# Tuning a minibinder against a thioesterase domain-containing protein

The target was a thioesterase domain-containing protein.

Target sequence: MTITEQEVAEICVQTMLASDQAVRNLGLTVDQVAAGHVTVSMLVTENLLNGFGTCHGGYIFTLADCAFAFACNSRNQMTVGQHCSITYVNPARRNDRLTAVAKEISQQGRSGLYDVRISNQDGLIVAEFRGHSRIFGGQLASHVDWA

Starting minibinder sequence: SLRARAEAALAVAREMMFEASQLGVRSEAAERLQKLAERFYLVYFRAKREGKLGEADVVAELEELVRQMEKAFAKVEKEAEEEIARTGRPPSER

In silico complex, binder last:
């Protein structure tokens, strides 16, 4: 039985998770995985707050960047981010659960385009992120059950 | 419960792969460990999607894969120790 596109995405994301210290240290949760589409969430704890008492924008960027990285590597072609931008729309506060949904917009050759929307538990948009990716070659998952 | 054992197996597999990544060994044992992990993830997430994580045959397969992973990981650890003894530096510092 052949391995499905969904199963490839799951294996790729789990392989990346195994060595990702940023995800582990921030307690990020991968909630949903599909090819080119990954959802990651983060609880805003006190240690993520800036001097204004809102979640530091750098942590929101990291959440988005992780979701982006998982999405663009989910097809088993090793991929890096080339350019990323973020627009912060609303603040996040202590005890908010932020959900980042990364979605593939386009993949043209080695160049990919991904949108990541970050929202809180009430559906309020916290940030919009856009990532430009570049496939550089190689595979995350090199073998087993591919046949 | 059987489901709890399956979930514990995943936790063990993940920790082992995290530790292996910290060692940075590139060898046949490290490659075998990676291939076993890929099979583990396939079996686990397919079973989860099909609602079969609590089935005895699934749990047995996951636990057998962990045992095979532990065997390969022990070789990776030995290779890391040998590299330190030979060079004074762990493989991850190369």

Every structure and outcome here came from computer prediction, and none was measured in an experiment.

## Candidate 1: F45L

With F45L, predicted binding was reduced relative to the starting design. Phe45, on the binder's second helix, had rested against the target's Glu10 and Gln14, whereas leucine reached only Glu10. Contacts also shifted at binder positions 38, 46 and 49, but the simplest reading is that the broad ring covered this surface better. Phe45 stayed.

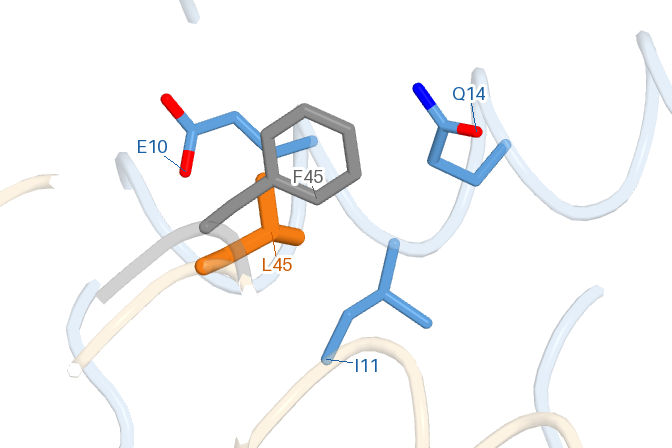
F45L beside target Glu10, Ile11 and Gln14, with the old side chain in gray, the new one in orange and target residues in blue. Here and below, any dashes link polar atoms that lie close in one sampled model; a bond that most other predictions lack is treated as absent in the text.

## Candidate 2: S21N

Computed binding went up with S21N. On the binder's first helix, Ser21 had simply leaned on target Ser19. Asparagine formed hydrogen bonds to Ser19 and to the backbone of target Ala18, probably because its amide reaches farther than serine's hydroxyl. Binder Arg49 also settled against target Glu7. This became the best design so far, and S21N was carried forward.

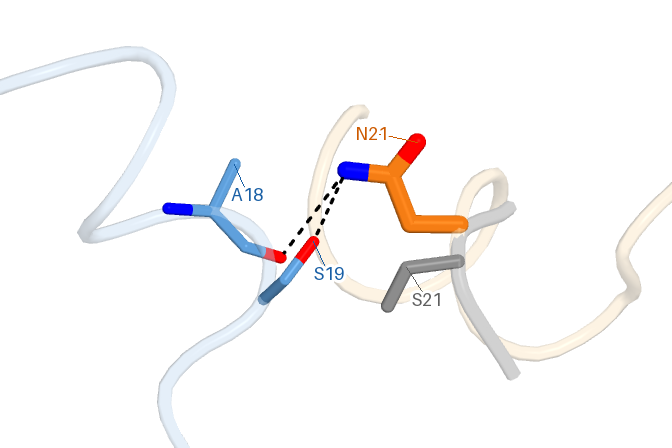
S21N with target Ala18 and Ser19.

## Candidate 3: E70V

E70V left predicted binding essentially unchanged. Position 70 lies on the binder's third helix, where neither glutamate nor valine made a lasting contact with the target. That probably explains why removing a charge mattered so little. The change was not kept.

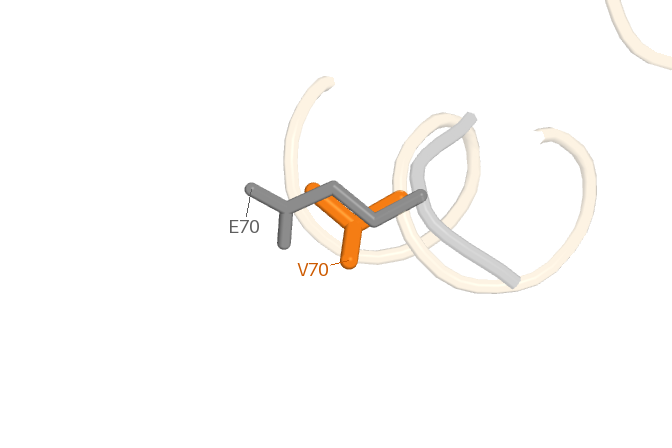
E70V, with no target residue near enough to draw.

## Candidate 4: Q34Y

Predicted affinity was lower with Q34Y. Gln34, on the binder's second helix, lay against target His143, and tyrosine did the same. The difference appeared on the first helix, where binder Asn21 touched target Ser19 but no longer hydrogen-bonded to it. The bulkier ring may have nudged the binder's fit without adding a partner of its own. Gln34 was retained.

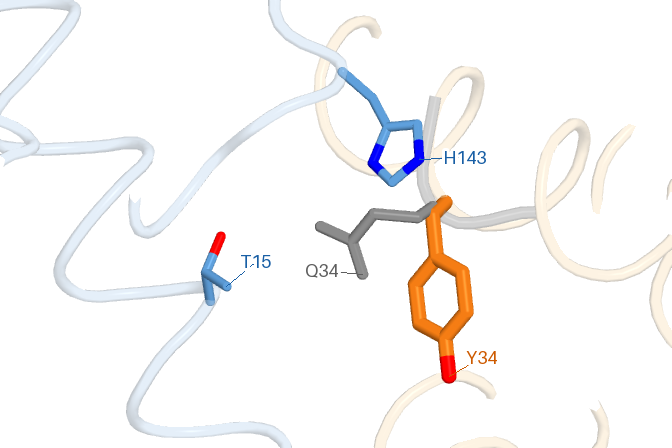
Q34Y alongside target Thr15 and His143.

## Candidate 5: E15L

The change E15L was expected to reduce affinity. Glu15, on the binder's first helix, had formed a salt bridge with target Arg24. Leucine has no charge to offer an arginine, and it found no other steady partner, so the missing ion pair was the likely cost. The glutamate stayed.

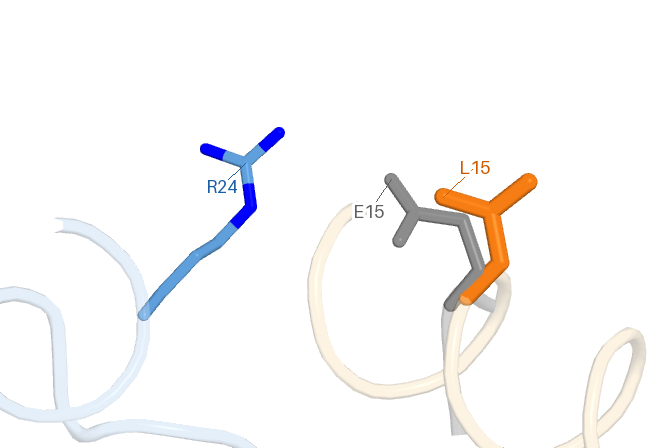
E15L and target Arg24.

## Candidate 6: N21Y

N21Y sent computed binding down. Tyrosine rested on target Ser19 but gave up asparagine's hydrogen bonds to that residue and to the Ala18 backbone. Binder Arg49 also lost its close packing with target Glu7. Tyrosine can form hydrogen bonds, but its hydroxyl sits at the far end of a rigid ring, probably too far out for these partners. Asn21 was kept.

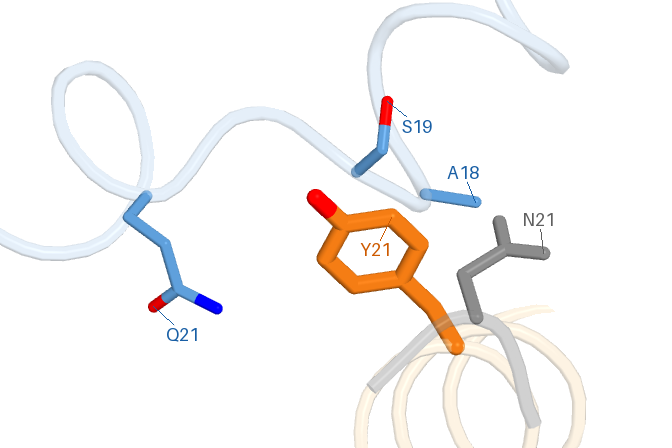
N21Y near target Ala18, Ser19 and Gln21.

## Candidate 7: F45K

Predicted affinity was far lower with F45K. The binder adopted a different pose, in which Lys45 formed a salt bridge with target Asp122 and the old ring's contacts with target Glu10 and Gln14 were gone. Together with F45L, this suggests that the ring helped seat the second helix, a job a flexible, charged side chain did poorly. The change was dropped.

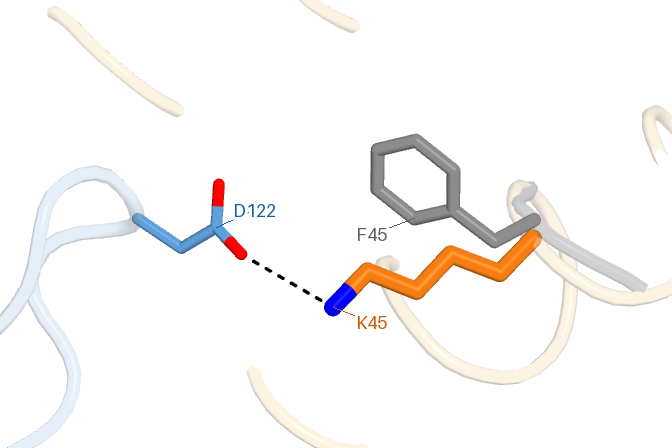
F45K with target Asp122, showing the old binder laid onto the new pose.

## Candidate 8: V12A

Computed binding held steady with V12A. Although position 12 belongs to the binder's first helix, which meets the target, neither valine nor alanine engaged the target consistently. Trimming this side chain apparently took nothing from the interface, and Val12 remained.

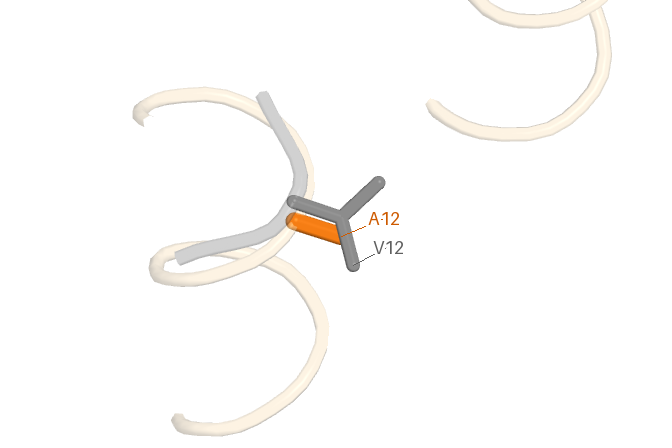
V12A, with no target residue close enough to appear.

## Candidate 9: E38F

After E38F, predicted binding was about the same. Glu38, on the binder's second helix, had nestled against target Ile11, Ala141, His143 and Val144 while hydrogen-bonding to the loop backbone at Ser142, His143 and Val144. Phenylalanine kept only the packing with Ile11, Ala141 and His143, and binder Arg49 eased away from target Glu7. Burying a nonpolar ring may have offset the lost hydrogen bonds. The change was not adopted.

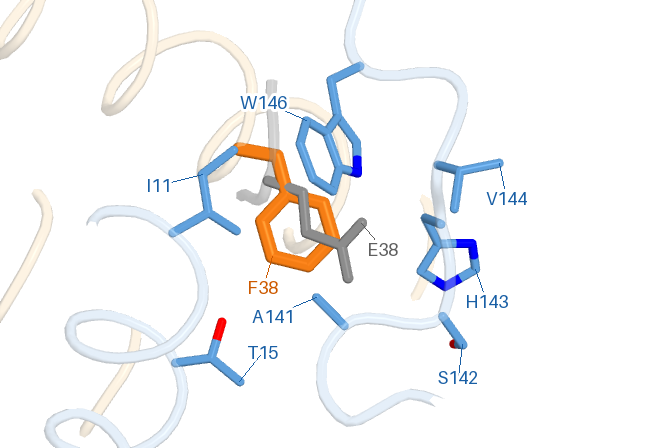
E38F among target Ile11, Thr15, Ala141, Ser142, His143, Val144 and Trp146.

## Candidate 10: Y41R

Computed binding went down sharply with Y41R. Tyr41, on the binder's second helix, had lain against target Gln14. With arginine, the binder could not be placed reliably, so no new contacts could be read. The flat ring may have been important for docking, though its contact with Gln14 alone does not explain so large an effect. Tyr41 stayed.

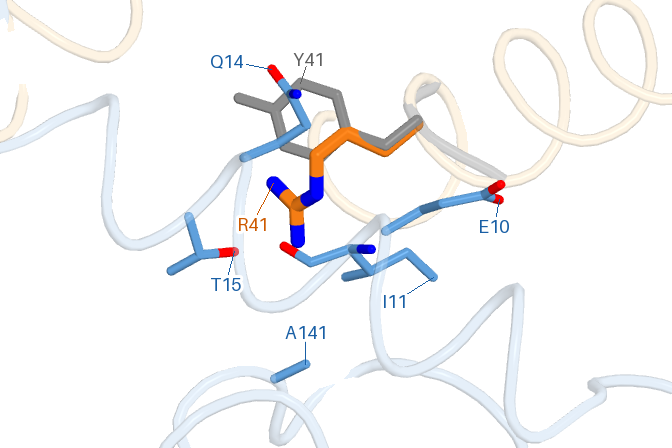
Y41R laid onto the earlier design's pose, with target Glu10, Ile11, Gln14, Thr15 and Ala141.

## Candidate 11: F18L

F18L reduced predicted binding. From the binder's first helix, Phe18 had spread across target Ala18, Gln21 and Arg24, while leucine touched only Arg24. Both side chains are hydrophobic, so the loss probably reflected size and shape, much as it seemed to with F45L. Phe18 was retained.

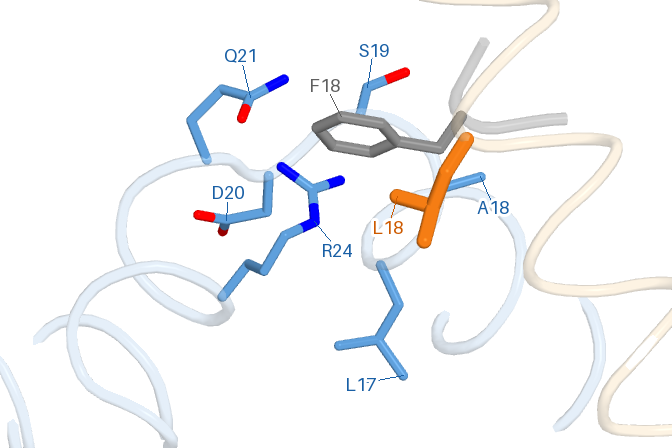
F18L with target Leu17 through Gln21 and Arg24.

## Candidate 12: E38Y

E38Y made no clear difference to predicted affinity. Tyrosine kept contact with target Ile11 and Ala141 and reached Trp146, but lost glutamate's backbone hydrogen bonds and its packing with His143 and Val144. Binder Arg49 again lost its snug fit against target Glu7. As with phenylalanine, aromatic packing seemed a roughly even trade for polar bonding, and Glu38 remained.

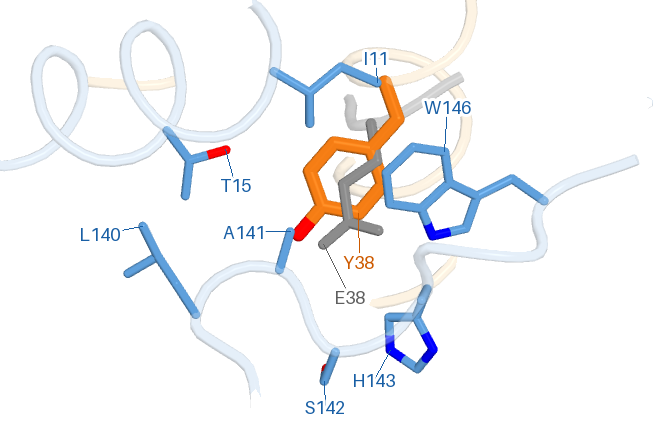
E38Y with target residues including Ile11, Ala141, His143 and Trp146.

## Candidate 13: E19R

Predicted binding was effectively unchanged by E19R. This reversed a charge on the binder's first helix, right next to Phe18, yet neither side chain held a stable contact with the target. Consecutive residues on a helix point in different directions, so neighbors can have very different roles. The change was set aside.

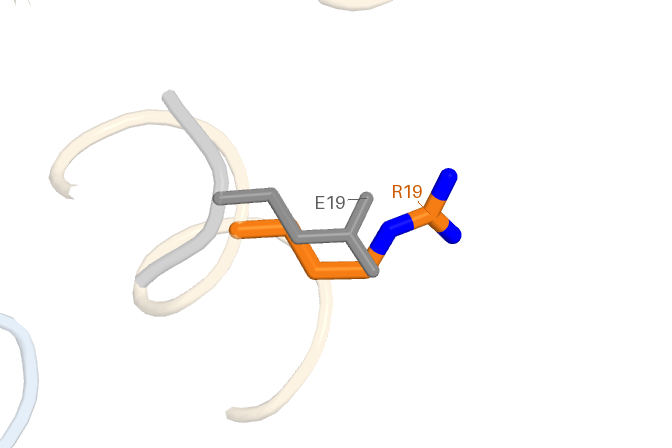
E19R, with no target residue within drawing range.

## Candidate 14: N21L

With N21L, predicted affinity was lower. Leucine is close to asparagine in size and still touched target Ala18 and Ser19, but its side chain cannot form hydrogen bonds. The comparison suggests that asparagine's advantage came from its polar bonds more than from filling space. The best design so far kept Asn21.

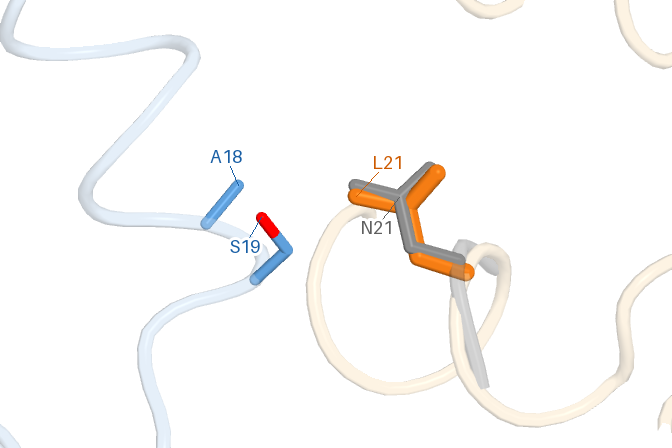
N21L next to target Ala18 and Ser19.

## Candidate 15: E38R

E38R was expected to reduce affinity. Arginine lost glutamate's hydrogen bonds to the target loop and lay against Ile11, Ala141 and Trp146. Tyrosine had the same partners without a penalty, so the contacts alone do not explain the result. Perhaps a positive charge was poorly suited to a partly nonpolar site lined with backbone NH groups. Glu38 stayed.

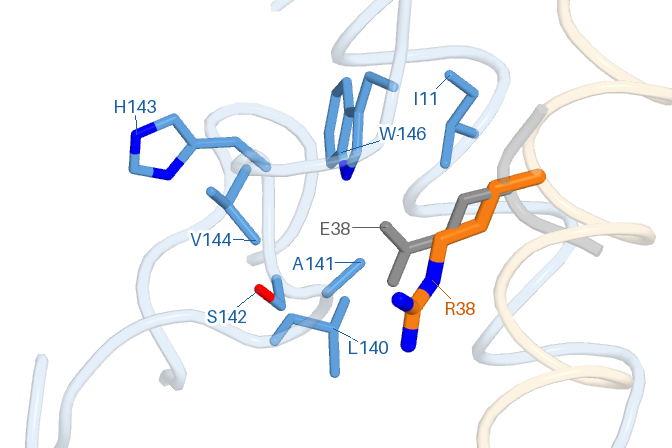
E38R with target Ile11, Leu140 through Val144, and Trp146.

## Candidate 16: F18E

Computed binding went down with F18E. Glutamate hydrogen-bonded to target Gln21 and lay along Arg24, forming a salt bridge with it, but the ring's packing with target Ala18 and Gln21 disappeared. Leucine had lost the same packing, which suggests that covering this patch was worth more than the new polar bonds. The change was discarded.

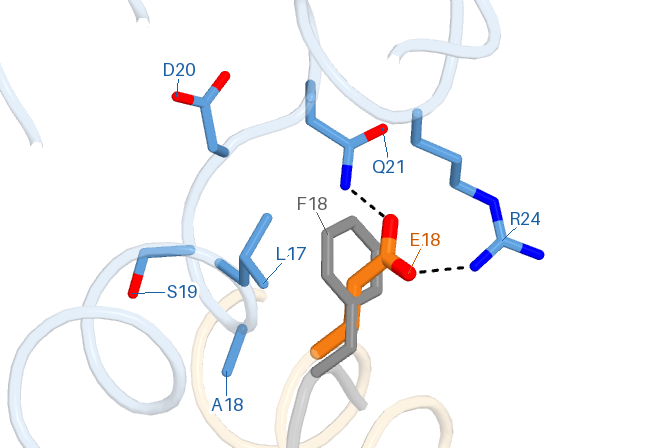
F18E beside target Leu17 through Gln21 and Arg24.

## Candidate 17: L10F

Predicted binding was improved by L10F. Leu10, on the binder's first helix, had made no persistent contact with the target, whereas phenylalanine reached target Gln14. Binder Arg14 lost its hydrogen bond to that glutamine, but the added packing apparently outweighed the loss. L10F joined S21N in the best design so far.

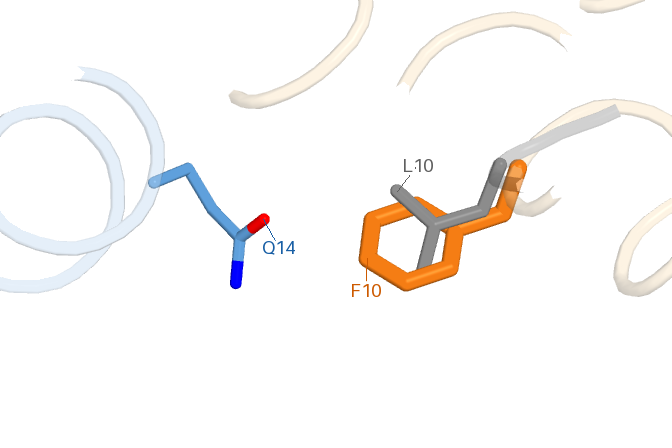
L10F and target Gln14.

## Candidate 18: E19Q

E19Q left computed binding about where it was. Neither glutamate nor its neutral counterpart glutamine had a regular partner on the target. As with E19R, the charge at this binder position seemed to matter little, and the change was not kept.

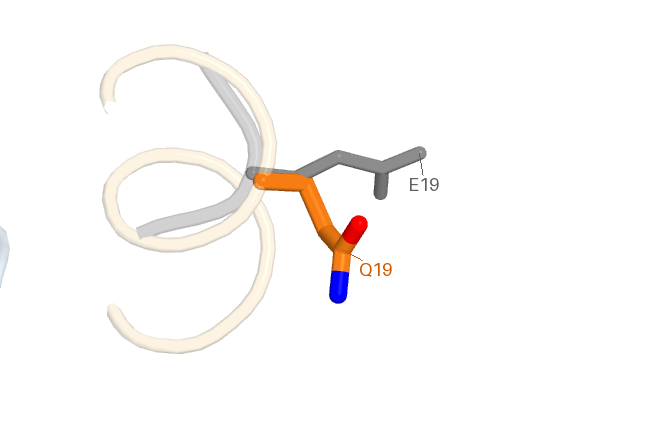
E19Q, with no target residue near enough to show.

## The final design

The best design overall was L10F+S21N, and its predicted affinity was far higher than that of the starting design. Its interface was modeled with confidence.

Final sequence: SLRARAEAAFAVAREMMFEANQLGVRSEAAERLQKLAERFYLVYFRAKREGKLGEADVVAELEELVRQMEKAFAKVEKEAEEEIARTGRPPSER

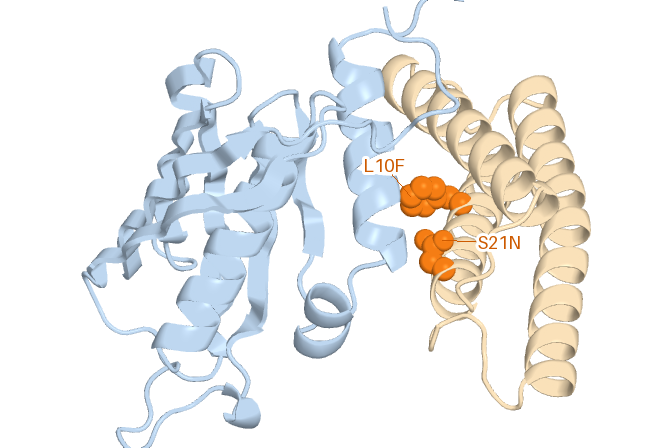
The whole final complex, with the target in pale blue, the binder in pale orange and the side chains changed by L10F+S21N as orange spheres.

## What this target wants from a binder

The predictions favor aromatic rings laid across the target's helical surface, even where that surface is polar. Binder Phe10, Tyr41 and Phe45 all gathered around target Gln14, while Phe18 covered target Ala18, Gln21 and Arg24. Leucine is best avoided at binder positions 18 and 45, as are the charged replacements tried: glutamate at 18 and, above all, arginine at 41 and lysine at 45.

They also favor polar groups matched to particular partners. Binder position 21 did best with asparagine, which bonded to target Ser19 and the Ala18 backbone where serine, leucine and tyrosine did not. Position 15 preferred glutamate to leucine opposite target Arg24. Binder Arg46 and Arg49 paired with the acidic patch at target Glu7 and Glu10, although no candidate tested their contribution.

Facing the target loop from Ala141 to Val144, the predictions accept glutamate, phenylalanine or tyrosine at binder position 38 but disfavor arginine, and they prefer glutamine to tyrosine at 34. Positions 12, 19 and 70 had no steady role at the interface, and the changes tried there offered no predicted gain.